Mutating a minibinder against glutathione peroxidase

The target was glutathione peroxidase, with this sequence: MCYNLYFCYFFQVSLVVNVASECGYTDSHYKALQQLQREIGSYHFNVLAFPCNQFGQQEPNSNNEIERFVRQTYSVTFPMFSKIAVKGIGANPAFKFLIESTGKEPTWNFWKYLIDPDGKVVNAWDSTVTVEEIKSYVIELVRQLILKKKMEL

The starting minibinder was: MKSREELEAEFQEILEELKASGFRRLFLFAFIMKSEIEDDEDLEEAIRLLRRLLDAMEEEDPEGAEELMEALGELFERIKEKRRRRRQ

Structure prediction before any mutation:
């Protein structure tokens, strides 16, 4: 049970990922991202997935088709958002914030940005870093958040 | 009646204020919600709620801030539901 709605909805760990349906990384990343989301649960953590067609034109489908695909194929339960641009002058403001915070601009599909509960971007990883390699960083932030919430009771 | 262009400019001002004030998590939430908004009515309501939230935070009114964050969450759920219905 959440003791304060402010802490429940706005004090979470987030893993922001630019995704694509037709990439060589698609199958492995969606499976691992959903497993990570399932293992940690949604009280303290969410994957935030943003479709993007800027890399290899590997996300050509409509937002509706993308959501159906991931829900049906991978049983995704984490939030899926509208397709956006993630690099260049027209990049979505969220990704501009991520890039400014880290100095790291996405160069391919499945870049991952880890955001702590205060909104600080603490890591960025390119496509080649697996979700399993990232998992320990996520768990540590979630563990710290859980301990902080217990001390504030 | 405000035009979409005016509403967009107001929302951008709010995003910059959230960023400048160090409210990084709220900045992230606000821009995600904005990316899902299609109706001018929802954009206007989001602006109103976010401005009131900024005021509550600056006045150190935690009960007011909590109330406004709940209202923003409810608005976001309505926005997502509208978007789902239009895609069907």
């Amino acid at each position: 049970m959440c003791y304060n709605l402010y802490f429940c909805y706005f004090f979470q760990v987030s893993l922001v990922v630019n995704v694509a349906s037709e990439c060589g990384y698609t199958d492995s990343h969606y499976k691992a991202l959903q497993q990570l989301q399932r293992e940690i649960g949604s009280y303290h953590f969410n994957v935030l997935a943003f479709p993007c067609n800027q890399f290899g034109q590997q996300e050509p489908n409509s937002n509706n088709e993308i959501e159906r695909f991931v829900r049906q194929t991978y049983s995704v339960t984490f939030p899926m958002f509208s397709k956006i641009a993630v690099k260049g002058i027209g990049a979505n403001p969220a990704f501009k914030f991520l890039i400014e915070s880290t100095g790291k601009e996405p160069t391919w599909n499945f870049w991952k940005y880890l955001i702590d509960p205060d909104g600080k971007v603490v890591n960025a990883w390119d496509s080649t870093v697996t979700v399993e390699e990232i998992k320990s960083y996520v768990i540590e932030l979630v563990r710290q958040l859980i301990l902080k919430k217990k001390m504030e009771l | 009646m405000k035009s979409r262009e005016e509403l967009e400019a107001e929302f951008q001002e709010i995003l910059e204020e959230l960023k400048a004030s160090g409210f990084r998590r709220l900045f992230l939430f606000a821009f995600i919600m904005k990316s899902e908004i299609e109706d001018d009515e929802d954009l206007e309501e989001a602006i109103r709620l976010l401005r009131r939230l900024l005021d509550a935070m600056e006045e150190e009114d935690p009960e007011g801030a909590e109330e406004l964050m709940e209202a923003l969450g409810e608005l976001f759920e309505r926005i997502k539901e509208k978007r789902r219905r239009r895609r069907q």

Every structure and binding verdict below came from prediction rather than measurement.

The first design introduced Arg25Leu and Leu28Tyr in the binder's second helix and Glu70Val in its fourth. The original residues had no assignable contacts, since the starting binder could not be placed reliably. By prediction, this mutant should bind less avidly than the start, which remained the running best. Its own placement was also uncertain, leaving the loss unexplained.

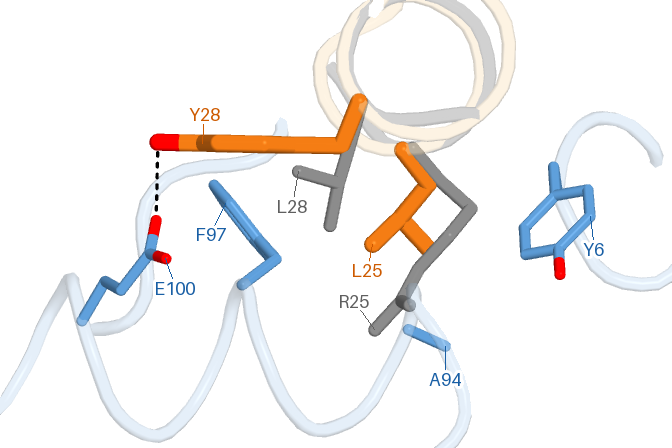
Arg25Leu and Leu28Tyr near target Ala94 and Phe97, with the old binder overlaid on the new pose (old side chains gray, new orange, target residues blue). These views use one predicted model apiece and draw its polar contacts as dashes; the text counts only contacts that most of the models share.

The second design made Arg25His, Leu26Phe and Phe29Tyr in the starting binder's second helix. The predicted consequence for complex formation was a loss. Again no dependable pose emerged to suggest why, and the mutations were dropped.

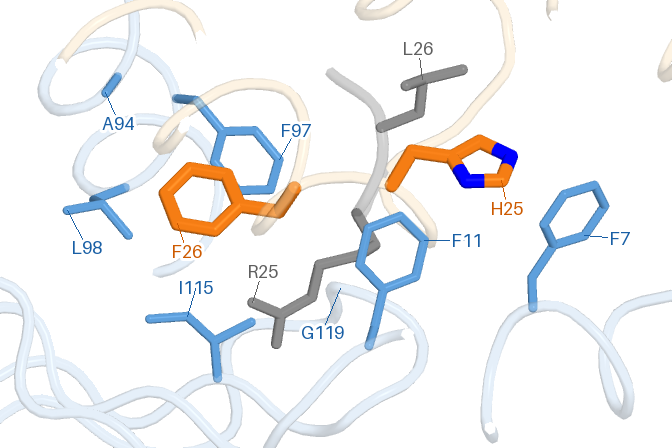
Arg25His and Leu26Phe with target Phe7, Phe11 and Phe97.

The third design combined Lys19Arg in the first helix with Phe29Asp and Ile32Phe in the second. These were expected to leave binding about as it was, and were not kept. Arg19 found no steady partner, Asp29 grazed target Tyr9, and Phe32 lay against target Phe50, Phe81 and Ala94, a nonpolar pairing that brought no net gain in this combination.

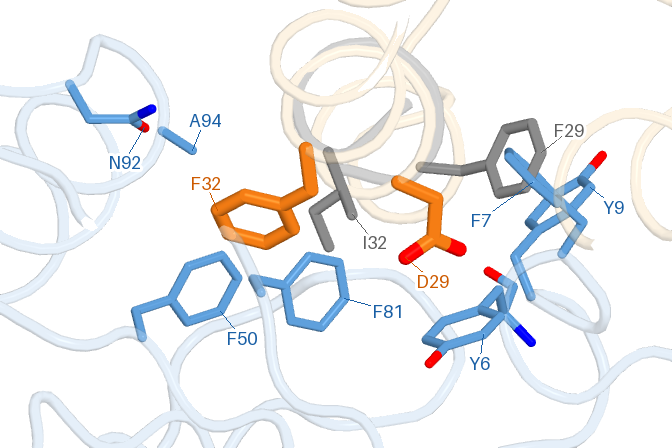
Ile32Phe and Phe29Asp with target Tyr9, Phe50 and Phe81.

The fourth design, also built on the start, placed Leu26Lys in the second helix and Gly73Gln and Lys80Met in the fourth. This binder was modelled as holding the target more tightly and became the running best. Lys26 rested on target Phe10 and Met80 on target Phe81, while Gln73 met target Phe7 and hydrogen-bonded to the backbone of target Tyr9. Glutamine offers an amide that glycine lacks, and methionine suits an aromatic surface, so either may have helped.

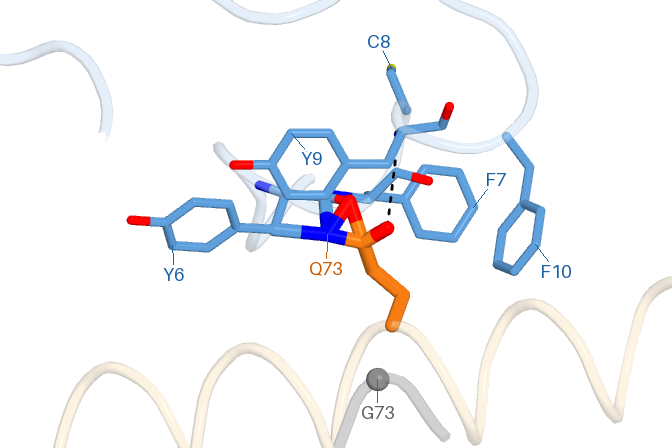
Gly73Gln beside target Tyr6 through Phe10.

Next came Phe31Asp, Ile32Leu and Glu77Lys. In the second helix, Phe31 had covered target Asn92, Pro93 and Ala94, and Ile32 had met target Phe50 and Phe81; Glu77, in the fourth, had brushed target Asn4 through Phe7. The variant's affinity was estimated to be far below that of the running best, and it had no reliable pose. Putting a charge on a largely nonpolar patch was a plausible cause, though Phe31Asp was not tested alone.

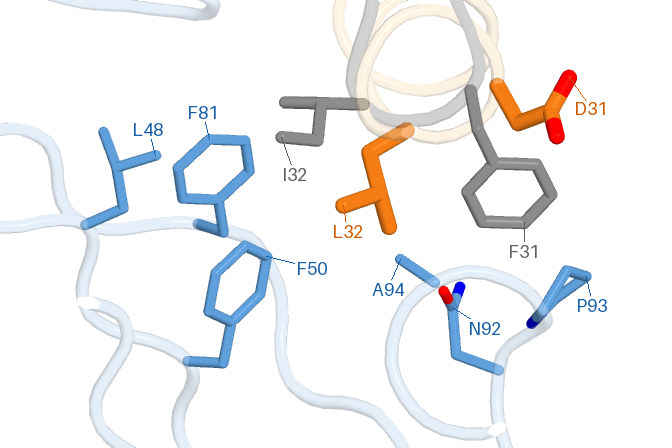
Ile32Leu and Phe31Asp with target Phe50, Phe81 and Pro93.

The sixth design made Arg24Met, Phe76Tyr and Arg86Lys. Arg24, in the second helix, had lain against target Phe97 and Gly119, and Phe76, in the fourth, against target Phe81; the loop residue Arg86 had just reached target Asn64. Carrying these mutations, the binder was predicted to bind far worse. It could not be placed with confidence, so no contacts explained the fall.

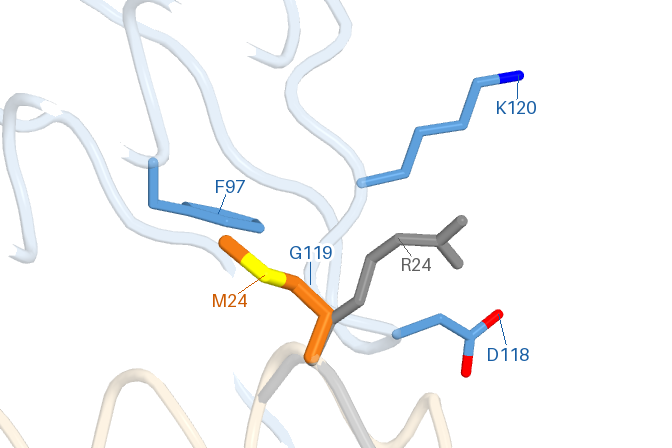
Arg24Met near target Phe97 and Gly119, with the variant overlaid on the earlier pose.

The seventh design comprised Phe31Arg, Glu70Leu and Gln73Met. Phe31 had covered the patch around target Pro93, Glu70 had lacked a steady partner, and Gln73 had bonded to the backbone of target Tyr9. By computation, this mutant should bind far less avidly than the running best. Its pose was uncertain, but a charge at position 31 or the removal of glutamine's hydrogen-bonding amide could have been responsible.

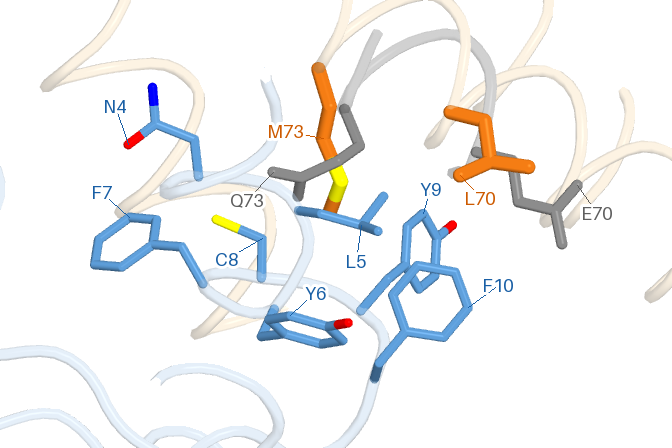
Gln73Met and Glu70Leu beside target Asn4 through Phe10.

The eighth design introduced Arg24Pro, Glu70Met and Phe76Leu. Arg24 had touched target Phe97 and Gly119, Glu70 nothing consistently, and Phe76 target Phe81. The computed consequence was a large gain in binding, and this became the running best. Pro24 kept both of arginine's partners, Met70 reached target Phe10, and Leu76 settled against target Phe7. The binder's Arg25 gained hydrogen bonds to target Tyr9 and the backbones of target Ile115 and Pro117, although it and Lys26 left target Phe10, and Lys19 lost a salt bridge to target Glu100. Proline's rigidity may have positioned Arg25, but the new nonpolar packing could equally have contributed.

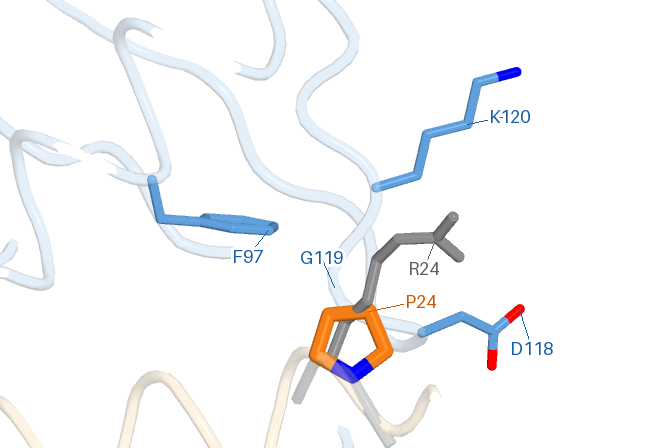
Arg24Pro with target Phe97 and Gly119.

On this background came Lys19Tyr, Phe29Met and Phe31Tyr. Lys19 had grazed target Glu100, Phe29 had lain on target Tyr9 and Phe10, and Phe31 on target Pro93 and Ala94. The mutations were expected to weaken binding greatly. Tyr19 hydrogen-bonded to target Glu100 and Tyr31 met target Asn92 and Pro93, but Met29 had no steady contact, and Arg25 lost bonds to target Tyr9 and Ile115. Removing the ring at position 29 may have loosened that neighbouring network.

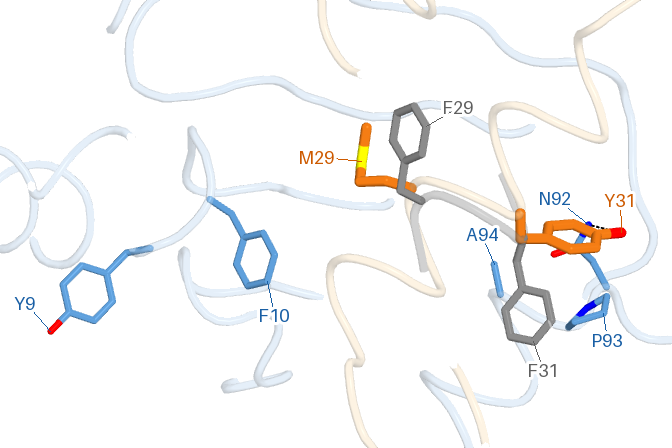
Phe31Tyr and Phe29Met with target Tyr9, Phe10 and Pro93.

The tenth design paired Phe29Met and Phe31Tyr with Met69Lys, replacing a fourth-helix residue that had nestled against target Phe10 and Phe11. Its modelled hold on the target was far looser, with no trustworthy pose. The two repeated mutations may have sufficed, and a charge beside two aromatic rings may have added a penalty.

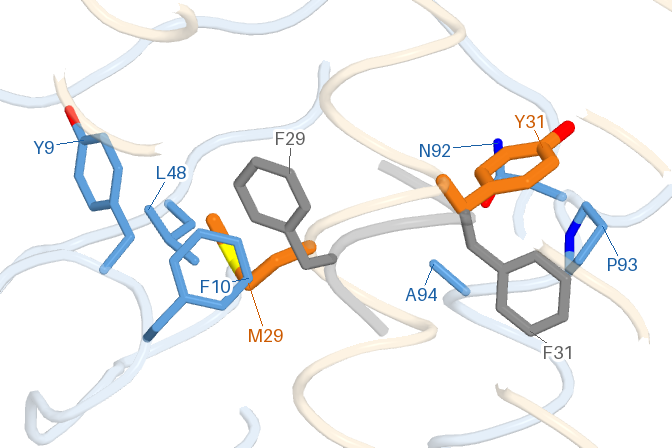
Phe31Tyr and Phe29Met with target Tyr9, Phe10, Leu48 and Ala94.

The eleventh design made Arg25Tyr, Glu66Ile and Gln88Leu. Arg25 had hydrogen-bonded to target Ser14 and to the target backbone at Tyr9, Gln12, Ile115, Asp116 and Pro117. Glu66, in the fourth helix, had rested on target Phe11, and the terminal Gln88 had brushed target Glu65. Affinity was estimated to be far lower than that of the running best, and the pose became uncertain. A likely reason was that tyrosine cannot replace arginine's several hydrogen-bond donors.

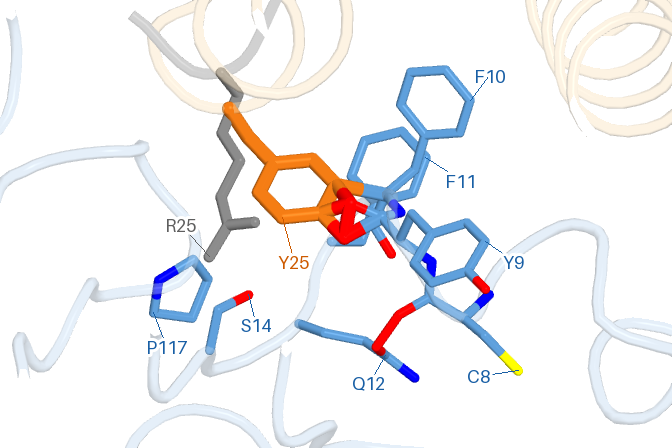
Arg25Tyr with target Tyr9, Gln12, Ser14 and Pro117.

Lys19Tyr, Leu28Ile and Glu59Ala followed. Lys19 had skimmed target Glu100, Leu28 had sat against target Ala94 and Phe97, and Glu59, in the third helix, had no regular partner. With these mutations the binder was predicted to bind worse. Tyr19 made only glancing contacts and Ala59 no steady ones, while Ile28 traded target Ala94 for Tyr9, and Met70 left target Phe10. Isoleucine branches closer to the backbone and perhaps fitted this site less well.

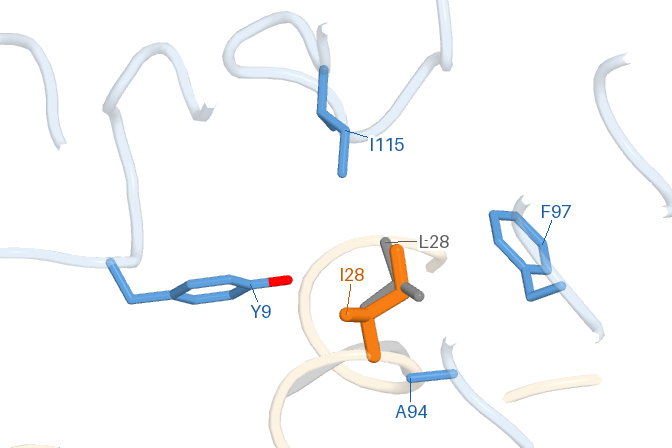
Leu28Ile with target Tyr9, Ala94 and Phe97.

The thirteenth design contained Arg25Met, Glu66Arg and Arg87Tyr. Arg25 had held its hydrogen-bond network, Glu66 had touched target Phe11, and the loop residue Arg87 had grazed target Asn64. By prediction, this mutant should bind far less avidly than the running best. No reliable pose remained. Methionine is long but donates no side-chain hydrogen bonds, which again implicated Arg25, although both this design and the eleventh also replaced Glu66.

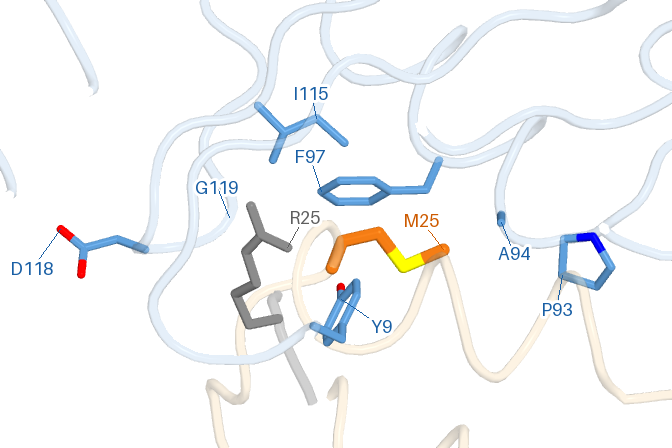
Arg25Met near target Tyr9, Ile115 and Asp118, with the variant overlaid on the earlier pose.

The fourteenth design made Pro24Ala, Glu77Tyr and Arg84Tyr. Pro24 had touched target Phe97 and Gly119, Glu77 had hydrogen-bonded to the backbone of target Tyr6 and Phe7, and Arg84, in the fourth helix, had formed a salt bridge with target Glu67. The predicted effect on complex formation was a loss. Ala24 kept proline's contacts and Tyr84 met target Asn64 and Glu67, but Tyr77 had no steady partner, and the binder's Arg83 lost its links to target Glu67 and Met80. The missing backbone bonds at position 77 may have mattered.

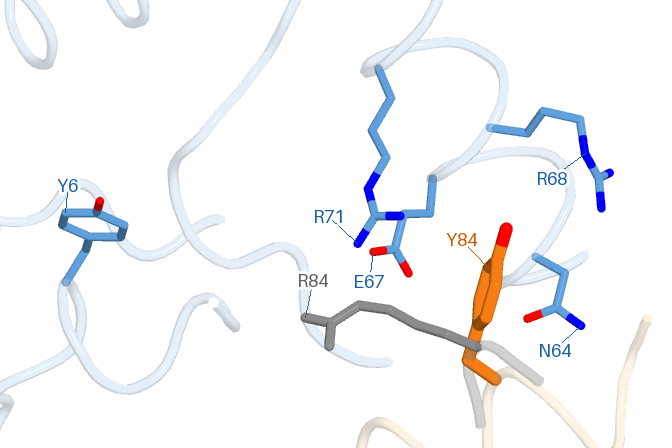
Arg84Tyr with target Asn64, Glu67 and Arg71.

The fifteenth design placed Glu74His, Glu77Gln and Arg84Phe in the fourth helix. Glu74 had brushed target Leu5, Glu77 had bonded to the target backbone, and Arg84 had paired with target Glu67 near the like-charged target Arg71. The mutations were expected to leave binding essentially unchanged and were not kept. His74 leaned on target Leu5, Gln77 retained the bond to target Tyr6, and Gln73 gained one to target Phe10. Phe84 only grazed the target, and neither salt bridge to target Glu67 survived, suggesting that these were dispensable or that the new contacts compensated.

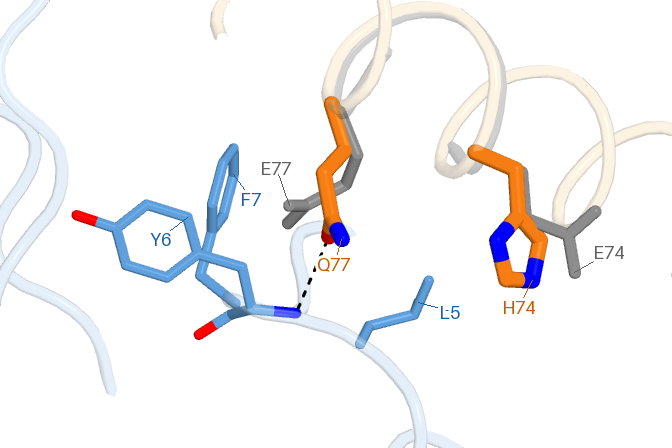
Glu77Gln and Glu74His with target Leu5, Tyr6 and Phe7.

The best design overall was the eighth, carrying Arg24Pro, Leu26Lys, Glu70Met, Gly73Gln, Phe76Leu and Lys80Met. It had a confidently modelled interface and was predicted to bind far better than the start. Its sequence was: MKSREELEAEFQEILEELKASGFPRKFLFAFIMKSEIEDDEDLEEAIRLLRRLLDAMEEEDPEGAEELMMALQELLERIMEKRRRRRQ

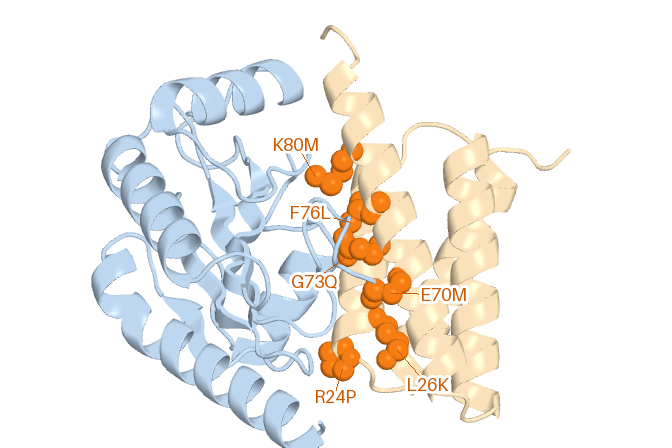
The final complex, with the target pale blue, the binder pale orange and the mutated side chains as orange spheres.

The predictions favored a binder whose second and fourth helices covered the target's aromatic residues and hydrogen-bonded to its backbone, although no mutation was tested alone. In the second helix, that meant Pro24 beside a multiply bonded Arg25, with nonpolar Leu28 on target Phe97, Phe29 on target Tyr9 and Phe10, Phe31 on target Pro93, and Ile32 on target Phe50 and Phe81. In the fourth, it meant nonpolar Met69, Met70, Leu76 and Met80 against the target's phenylalanines, and polar side chains at 73 and 77 reaching the backbone of target Tyr6 through Tyr9. Once this interface had formed, the predictions disfavored designs that replaced Arg25, removed the ring at 29, or put charge at 31 or 69, while the salt bridges to target Glu67 appeared more open to change.